Mutations in a nanobody designed against thioredoxin 1

The target is thioredoxin 1 from Micromonosporaceae.

Target sequence: MILMTDRSYDRDVLTPDVPVLIAFGAPDDGPSKALGGVMAEVDRVLGGKVEVAVVNVPECPEIVAKWGVTRLPTLILLKDGVLERVWLGVRPAKRIIADVGELLSEE

Starting nanobody, numbered sequentially rather than by an antibody scheme: QVQLVESGGGLVQAGGSLRLSCAVSGRTINDYAMGWFRQAPGKEREFVATILHIRNYKLYADSVKGRFTISRDTAKNMVFLQMNSLKIEDTALYYCAVGEDGFDDDDDGEGGVDYWGQGTQVTVSS

A model of the two together, with the target as the first chain:
């Protein structure tokens, strides 16, 4: 699980050979506190098949503006830099794992 | 205060098309999940489609995928549902929905809905 920044965004999205799951949150946002536990479990189950990254929204205005993120938490899944899925709000880890698993298996 | 007004419902033959519209007042739709649910007689309300502000990402219920298209016009503060290849089982009261959180087709998809319209009736005949 990596911390993505405005400076590392292009490298973090384009270097992995696997899809990149990006979680947008903030330390002062109550729902984002649950996000850390959810993303840790997703990384534990899907690590190696998906690169899990976190964006600290107050510190990353360029990434935030790029995606138009206005609600926290927000998750996006990128495959080869292309948007594959969006989740708004906190979701259980098992739901995210299931959703990502379906996208990884599509033909 | 936020208000949602649906229009475009009516009677149509199976195989036909209808376009539903939802006018939103009291708030711009740029930052919200927008969507459509429907309720057939004697059944619970079910998710149909949603469109998100993030790159206009769209999600559809399996039963309508490939036949229905959701869209929005932010300048007019409107959301649309283009319904093609209509089937008798599409007969329902169709509701516009707005939410700050996303909503989808899981068991509790309505949990993310903050505002509902009053609904517009779609009736598909053979």
């Amino acid at each position: 699980m990596i911390l993505m920044t405005d400076r590392s965004y292009d490298r973090d999205v384009l270097t992995p050979d696997v899809p990149v799951l990006i979680a947008f949150g903030a330390p002062d946002d109550g729902p984002s506190k649950a996000l850390g536990g959810v993303m840790a479990e997703v990384d534990r189950v899907l690590g190696g098949k998906v690169e899990v990254a976190v964006v600290n929204v107050p510190e990353c205005p360029e990434i935030v503006a790029k995606w138009g993120v206005t609600r926290l938490p927000t998750l996006i899944l990128l495959k080869d830099g292309v948007l594959e899925r969006v989740w708004l709000g906190v979701r259980p880890a098992k739901r995210i794992i299931a959703d990502v698993g379906e996208l990884l298996s599509e033909e | 205060q936020v208000q949602l007004v649906e229009s475009g419902g009516g009677l149509v033959q199976a195989g036909g098309s209808l376009r539903l519209s939802c006018a939103v007042s009291g708030r711009t739709i740029n930052d919200y999940a927008m969507g459509w649910f429907r309720q057939a007689p004697g059944k619970e309300r079910e998710f149909v489609a949603t469109i998100l502000h993030i790159r206009n990402y769209k999600l559809y219920a399996d039963s309508v995928k490939g036949r229905f298209t959701i869209s929005r016009d932010t300048a007019k503060n409107m959301v649309f549902l283009q319904m093609n290849s209509l089937k008798i089982e599409d007969t329902a009261l169709y509701y516009c929905a707005v939410g700050e959180d996303g909503f989808d087709d899981d068991d509790d998809g309505e949990g993310g809905v903050d505002y509902w319209g009053q609904g517009t009736q779609v009736t598909v005949s053979s």

Every structure and binding outcome here is a computed prediction, and nothing is measured.

Design 1. The starting nanobody, the first reference, receives tryptophan in place of Asp105, a CDR3 residue that grazes target Arg95. The mutation is predicted to diminish binding. Trp105 lies against target Arg85, and the binder's Asp106 comes near the like-charged target Asp99, so the bulky ring may shift the loop unfavorably.

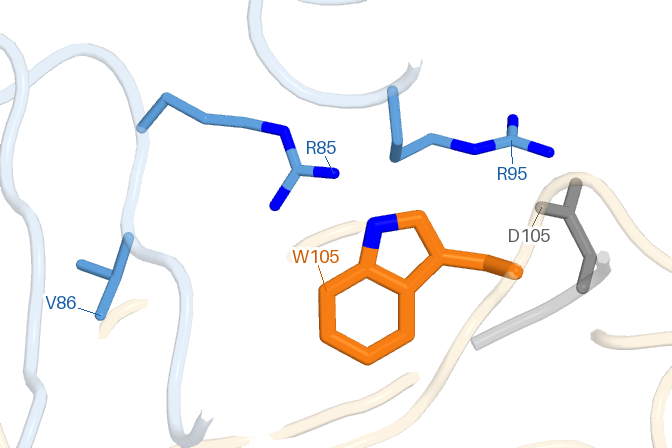
Tryptophan in place of Asp105 with target Arg85, Val86 and Arg95, showing the old side chain in gray, the new in orange and the target in blue. In every panel, a dashed line is a polar contact in that particular model; some don't hold up in repeat predictions, and the text doesn't count them.

Design 2. CDR3 takes glutamine in place of Asp106, which forms a salt bridge with Arg95 on a target helix. Computed binding goes up, and this design becomes the reference. Gln106 rests on Arg95 without the bridge, while the binder's Asp31 gains contact with target Arg71. Removing a negative charge from this very acidic loop may ease repulsion near target Asp99.

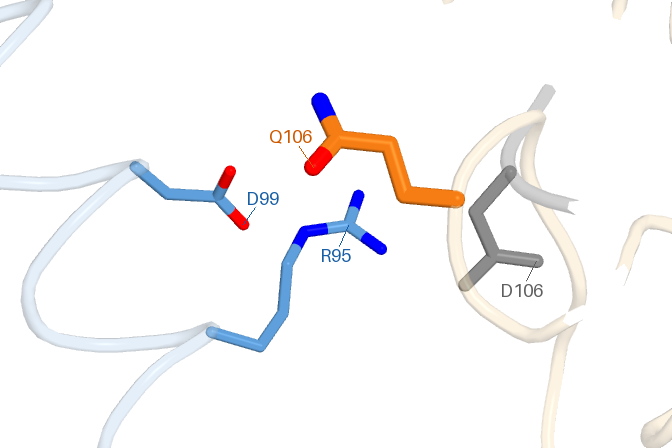
Glutamine in place of Asp106, with target Arg95 and Asp99.

Design 3. CDR1 carries tyrosine in place of Asp31 and glutamate in place of Tyr32. Both original residues touch Arg71 in a target loop, and Asp31 adds a salt bridge to it and a hydrogen bond to target Thr70. The pair is expected to hurt binding. Neither new residue keeps a steady contact, suggesting that an acid at 32 cannot stand in for one at 31.

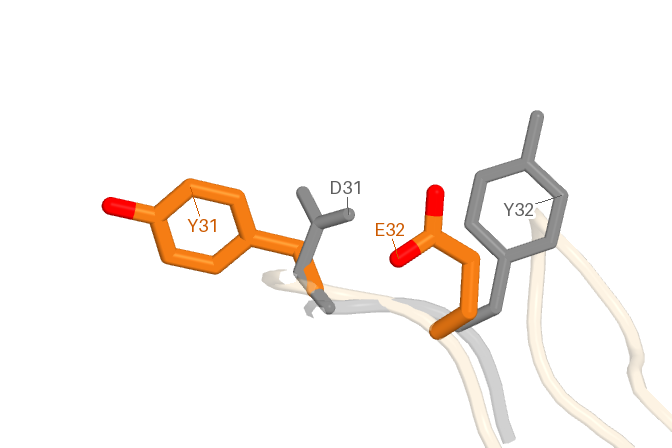
Tyrosine in place of Asp31 and glutamate in place of Tyr32, with the old binder laid onto the new pose and no target residue close enough to draw.

Design 4. CDR2 has arginine in place of Leu52 and isoleucine in place of Arg55. Leu52 sits against target Val86 and Leu88, while Arg55 bonds to the backbone of target Lys66 and lies along Trp67 and Leu83. Computed binding falls sharply, and no reliable complex emerges. A charge on the hydrophobic strand, the shorter reach of isoleucine, or both could be responsible.

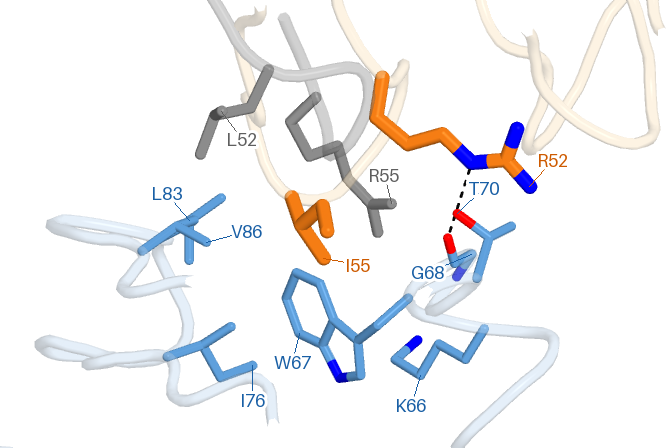
Arginine in place of Leu52 and isoleucine in place of Arg55, with target residues including Lys66, Trp67, Leu83 and Val86.

Design 5. The mutations, both in CDR3, are serine in place of Asp101 and tyrosine in place of Phe103. Asp101 touches target Gly89 and bonds through its backbone to target Arg91, which Phe103 only brushes. Together they are predicted to weaken binding. Both new residues make only glancing contact, and the binder's Asp31 loses contacts with target Thr70 and Arg71, which may explain the decline.

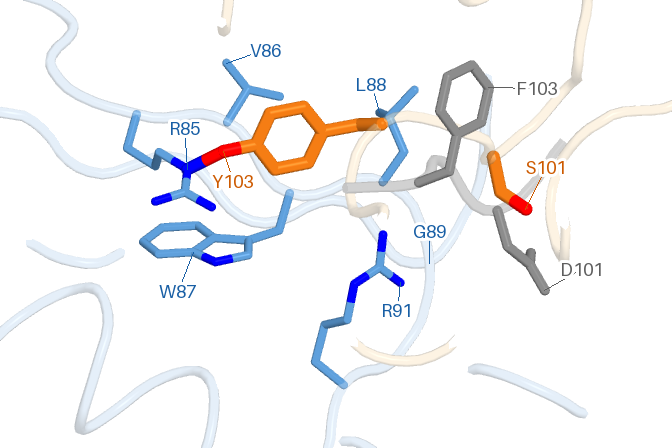
Serine in place of Asp101 and tyrosine in place of Phe103, with target residues including Leu88, Gly89 and Arg91.

Design 6. CDR3 receives arginine in place of Gln106, which rests on target Arg95. Computed binding is essentially unchanged, and the reference keeps glutamine. Arg106 forms salt bridges with target Asp99 and Glu102 but stays beside the positive Arg95, so attraction and repulsion may cancel.

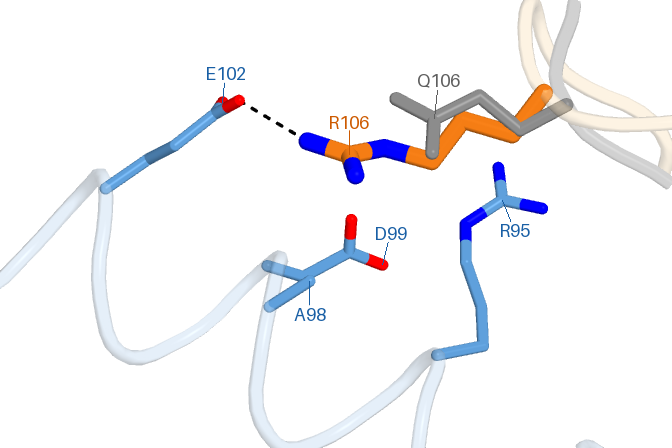
Arginine in place of Gln106, with target Arg95, Ala98, Asp99 and Glu102.

Design 7. This design has lysine in place of Ala33, a CDR1 residue in light contact with target Leu88. The mutation is predicted to weaken binding greatly, and the model finds no dependable binding position. A long, charged side chain probably fits poorly beside that leucine.

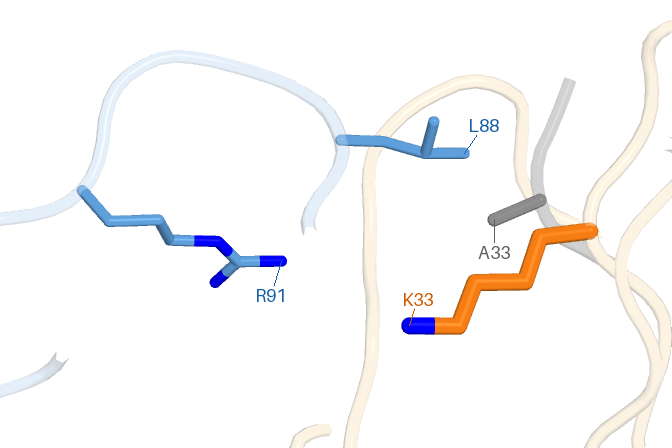
Lysine in place of Ala33, with target Leu88 and Arg91.

Design 8. CDR3 takes serine in place of Gly102, which skims target Leu88 and Arg91, and alanine in place of Asp107, which has no lasting contact. The pair is predicted to boost binding and is carried forward in the new reference. Ser102 hydrogen-bonds to Arg91 and the Leu88 backbone through both its side chain and its own backbone, and the binder's His53 now meets Leu88. Ala107 stays clear of the target. Serine plausibly anchors the loop, but removing another acid may also contribute.

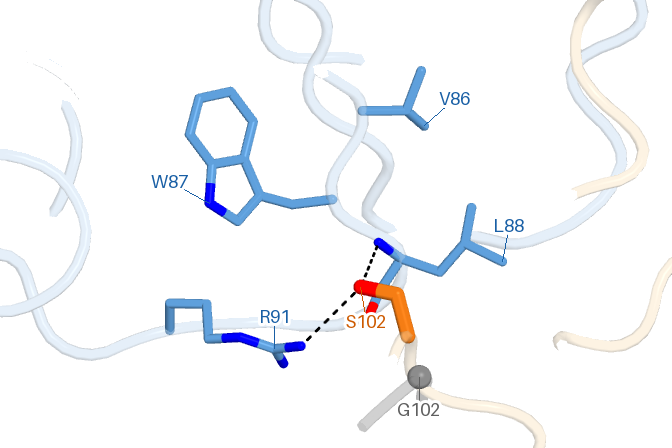
Serine in place of Gly102, with target Val86, Trp87, Leu88 and Arg91.

Design 9. The binder has phenylalanine in place of Tyr32 and arginine in place of Tyr57. Tyr32 now hydrogen-bonds to target Arg71 as well as leaning on it, and Tyr57 in CDR2 covers Leu83, Arg85 and Val86 on a target strand. Computed binding drops steeply, leaving the arrangement of the complex uncertain. Phenylalanine lacks the hydroxyl for bonding, and Arg57 could be repelled by Arg85.

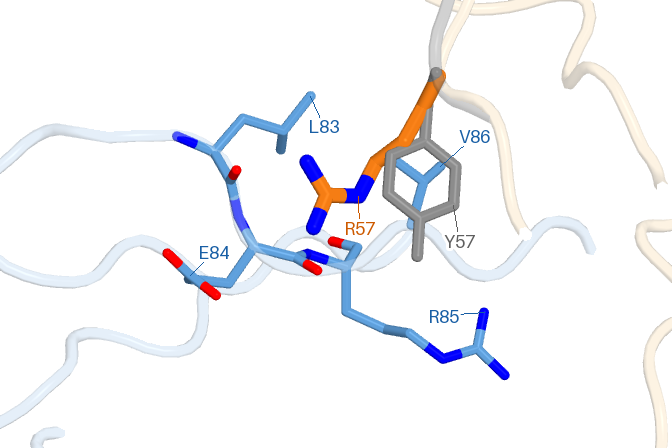
Arginine in place of Tyr57, with the variant laid onto the earlier design's pose beside target Leu83, Glu84, Arg85 and Val86.

Design 10. This design combines methionine in place of Asp31, which holds target Thr70 and Arg71, with asparagine in place of Asp101, now only loosely touching target Leu88, Gly89 and Arg91. The combination is expected to hurt binding. Asn101 bonds to Arg71 and meets Leu88, but Met31 disengages and the binder's Tyr32 loses its bond to Arg71. The new contacts apparently do not replace the lost polar ones.

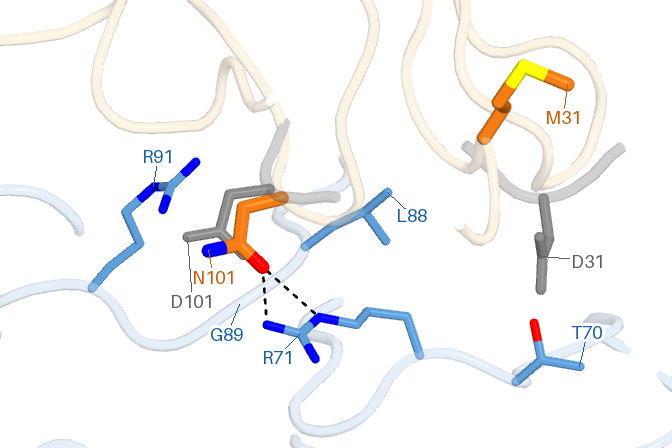
Methionine in place of Asp31 and asparagine in place of Asp101, with target residues including Thr70, Arg71 and Leu88.

Design 11. CDR1 has arginine in place of Tyr32, a partner of target Arg71, and glutamate in place of Ala33, which grazes target Leu88. These mutations are predicted to diminish binding severely. Arg32 finds no steady partner, Glu33 presses on Leu88, and the binder's Asp31 loses its salt bridge. As with lysine, a larger charged residue at 33 may crowd a hydrophobic spot.

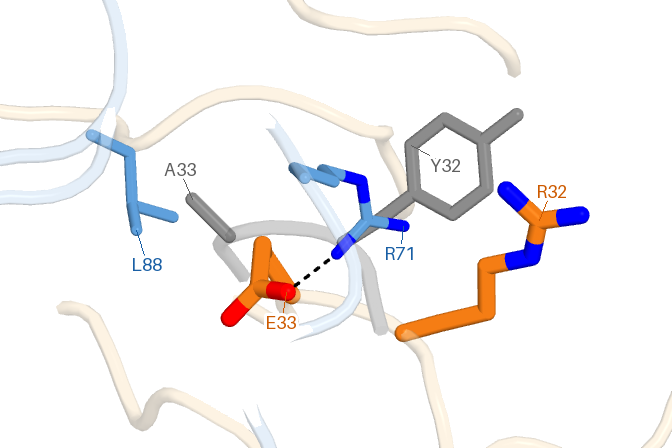
Arginine in place of Tyr32 and glutamate in place of Ala33, with target Arg71 and Leu88.

Design 12. The mutations are isoleucine in place of Tyr32, which contacts target Arg71, and arginine in place of Tyr57, which spans target Leu83, Arg85 and Val86. Computed binding goes down markedly, with no trustworthy model of the complex. The resemblance to design 9 casts suspicion on Arg57, although both designs also lose Tyr32.

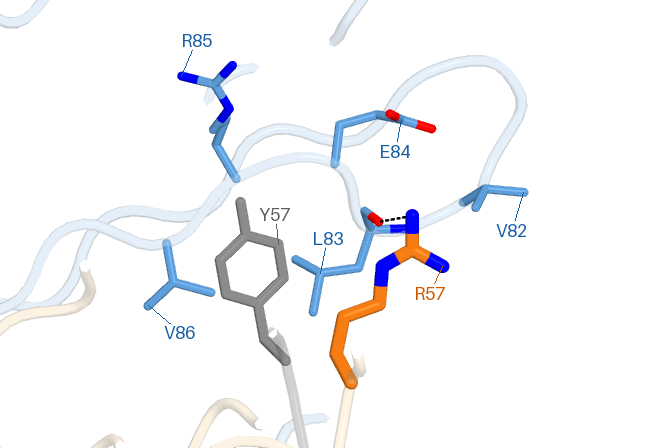
Arginine in place of Tyr57, with target Val82 through Val86.

Design 13. The binder carries proline in place of Tyr32, beside target Arg71, and asparagine in place of Arg55, which reaches target Lys66, Trp67 and Leu83. A large loss of binding is predicted. Pro32 only brushes target Leu88, Asn55 retains just Leu83, and the salt bridge to Arg71 passes from the binder's Asp31 to Asp101. Proline may distort CDR1, and asparagine seems too short to reach the target helix.

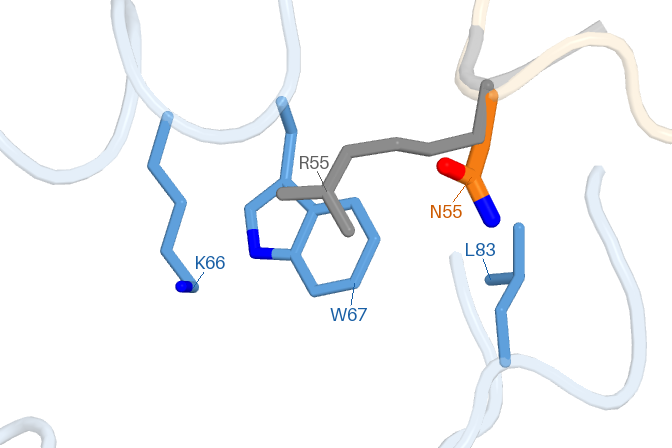
Asparagine in place of Arg55, with target Lys66, Trp67 and Leu83.

Design 14. The sole mutation is tyrosine in place of Arg55, the CDR2 residue linking target Lys66, Trp67 and Leu83. It is expected to hurt binding substantially. Tyr55 keeps the Lys66 backbone bond and the Trp67 contact but misses Leu83, and the binder's His53 leaves target Leu88. Arginine's length and flexibility may be needed to span helix and strand, though these modest changes hardly explain so large a drop.

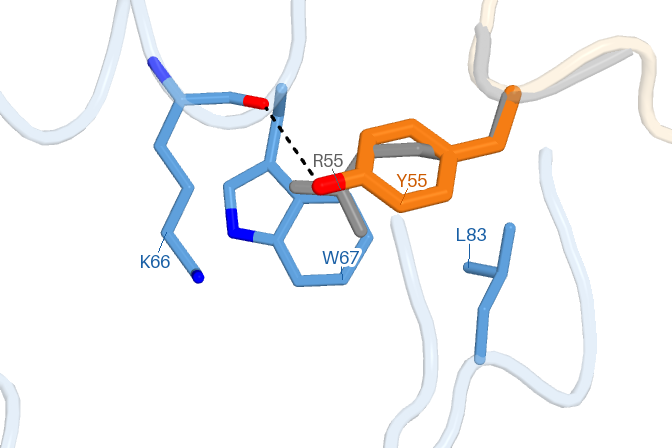
Tyrosine in place of Arg55, with target Lys66, Trp67 and Leu83.

Design 15. This design has leucine in place of Tyr32, which bonds to target Arg71, and glycine in place of Ser102, which grips target Leu88 and Arg91. Computed binding goes down. Leu32 makes no stable contact, and Gly102 keeps the backbone bonds but lacks serine's side-chain interactions. Either loss could account for the result.

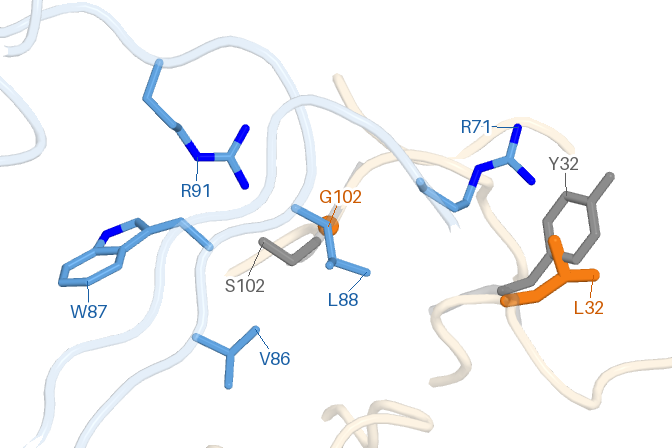
Leucine in place of Tyr32 and glycine in place of Ser102, with target residues including Arg71, Leu88 and Arg91.

Design 16. CDR1 receives only arginine in place of Tyr32, whose side chain lies against target Arg71. This is predicted to weaken binding. Arg32 puts a positive charge near Arg71, and the binder's Asp31 loses its backbone bond there, so repulsion and the missing tyrosine contacts are likely causes. The decline is milder than in design 11, implicating Glu33 in that larger loss.

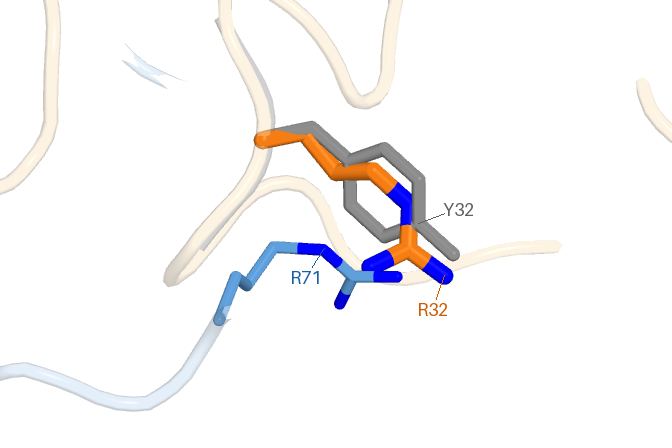
Arginine in place of Tyr32, with target Arg71.

Design 8 is the best overall, differing from the start by Ser102, Gln106 and Ala107. Its interface is modelled with confidence, and its predicted binding is far stronger than that of the starting nanobody.

Final sequence: QVQLVESGGGLVQAGGSLRLSCAVSGRTINDYAMGWFRQAPGKEREFVATILHIRNYKLYADSVKGRFTISRDTAKNMVFLQMNSLKIEDTALYYCAVGEDSFDDQADGEGGVDYWGQGTQVTVSS

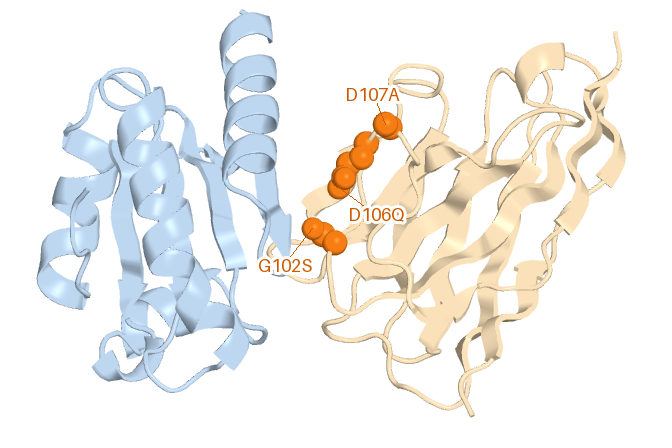
The whole final complex, with the target pale blue, the binder pale orange and side chains that differ from the start as orange spheres.

The predictions favor a binder that pairs polar contacts on the target's loops with hydrophobic cover of its strand. Target Thr70 and Arg71 suit an acid at binder position 31 and a tyrosine at 32. Binder Leu52, Ile54 and Tyr57 cover the strand from Leu83 to Leu88, His53 bonds to target Gly68 and Thr70, and a long, flexible arginine at 55 reaches target Lys66 and Trp67. In CDR3, the favored design has a small hydrogen-bonding residue at 102 for target Leu88 and Arg91, and glutamine or arginine fares better than aspartate at 106. The predictions argue against large charged residues at 33, a positive charge at 32, tryptophan at 105 and replacing Arg55. Arginine at 52 or 57 also looks unfavorable, although neither is tested alone.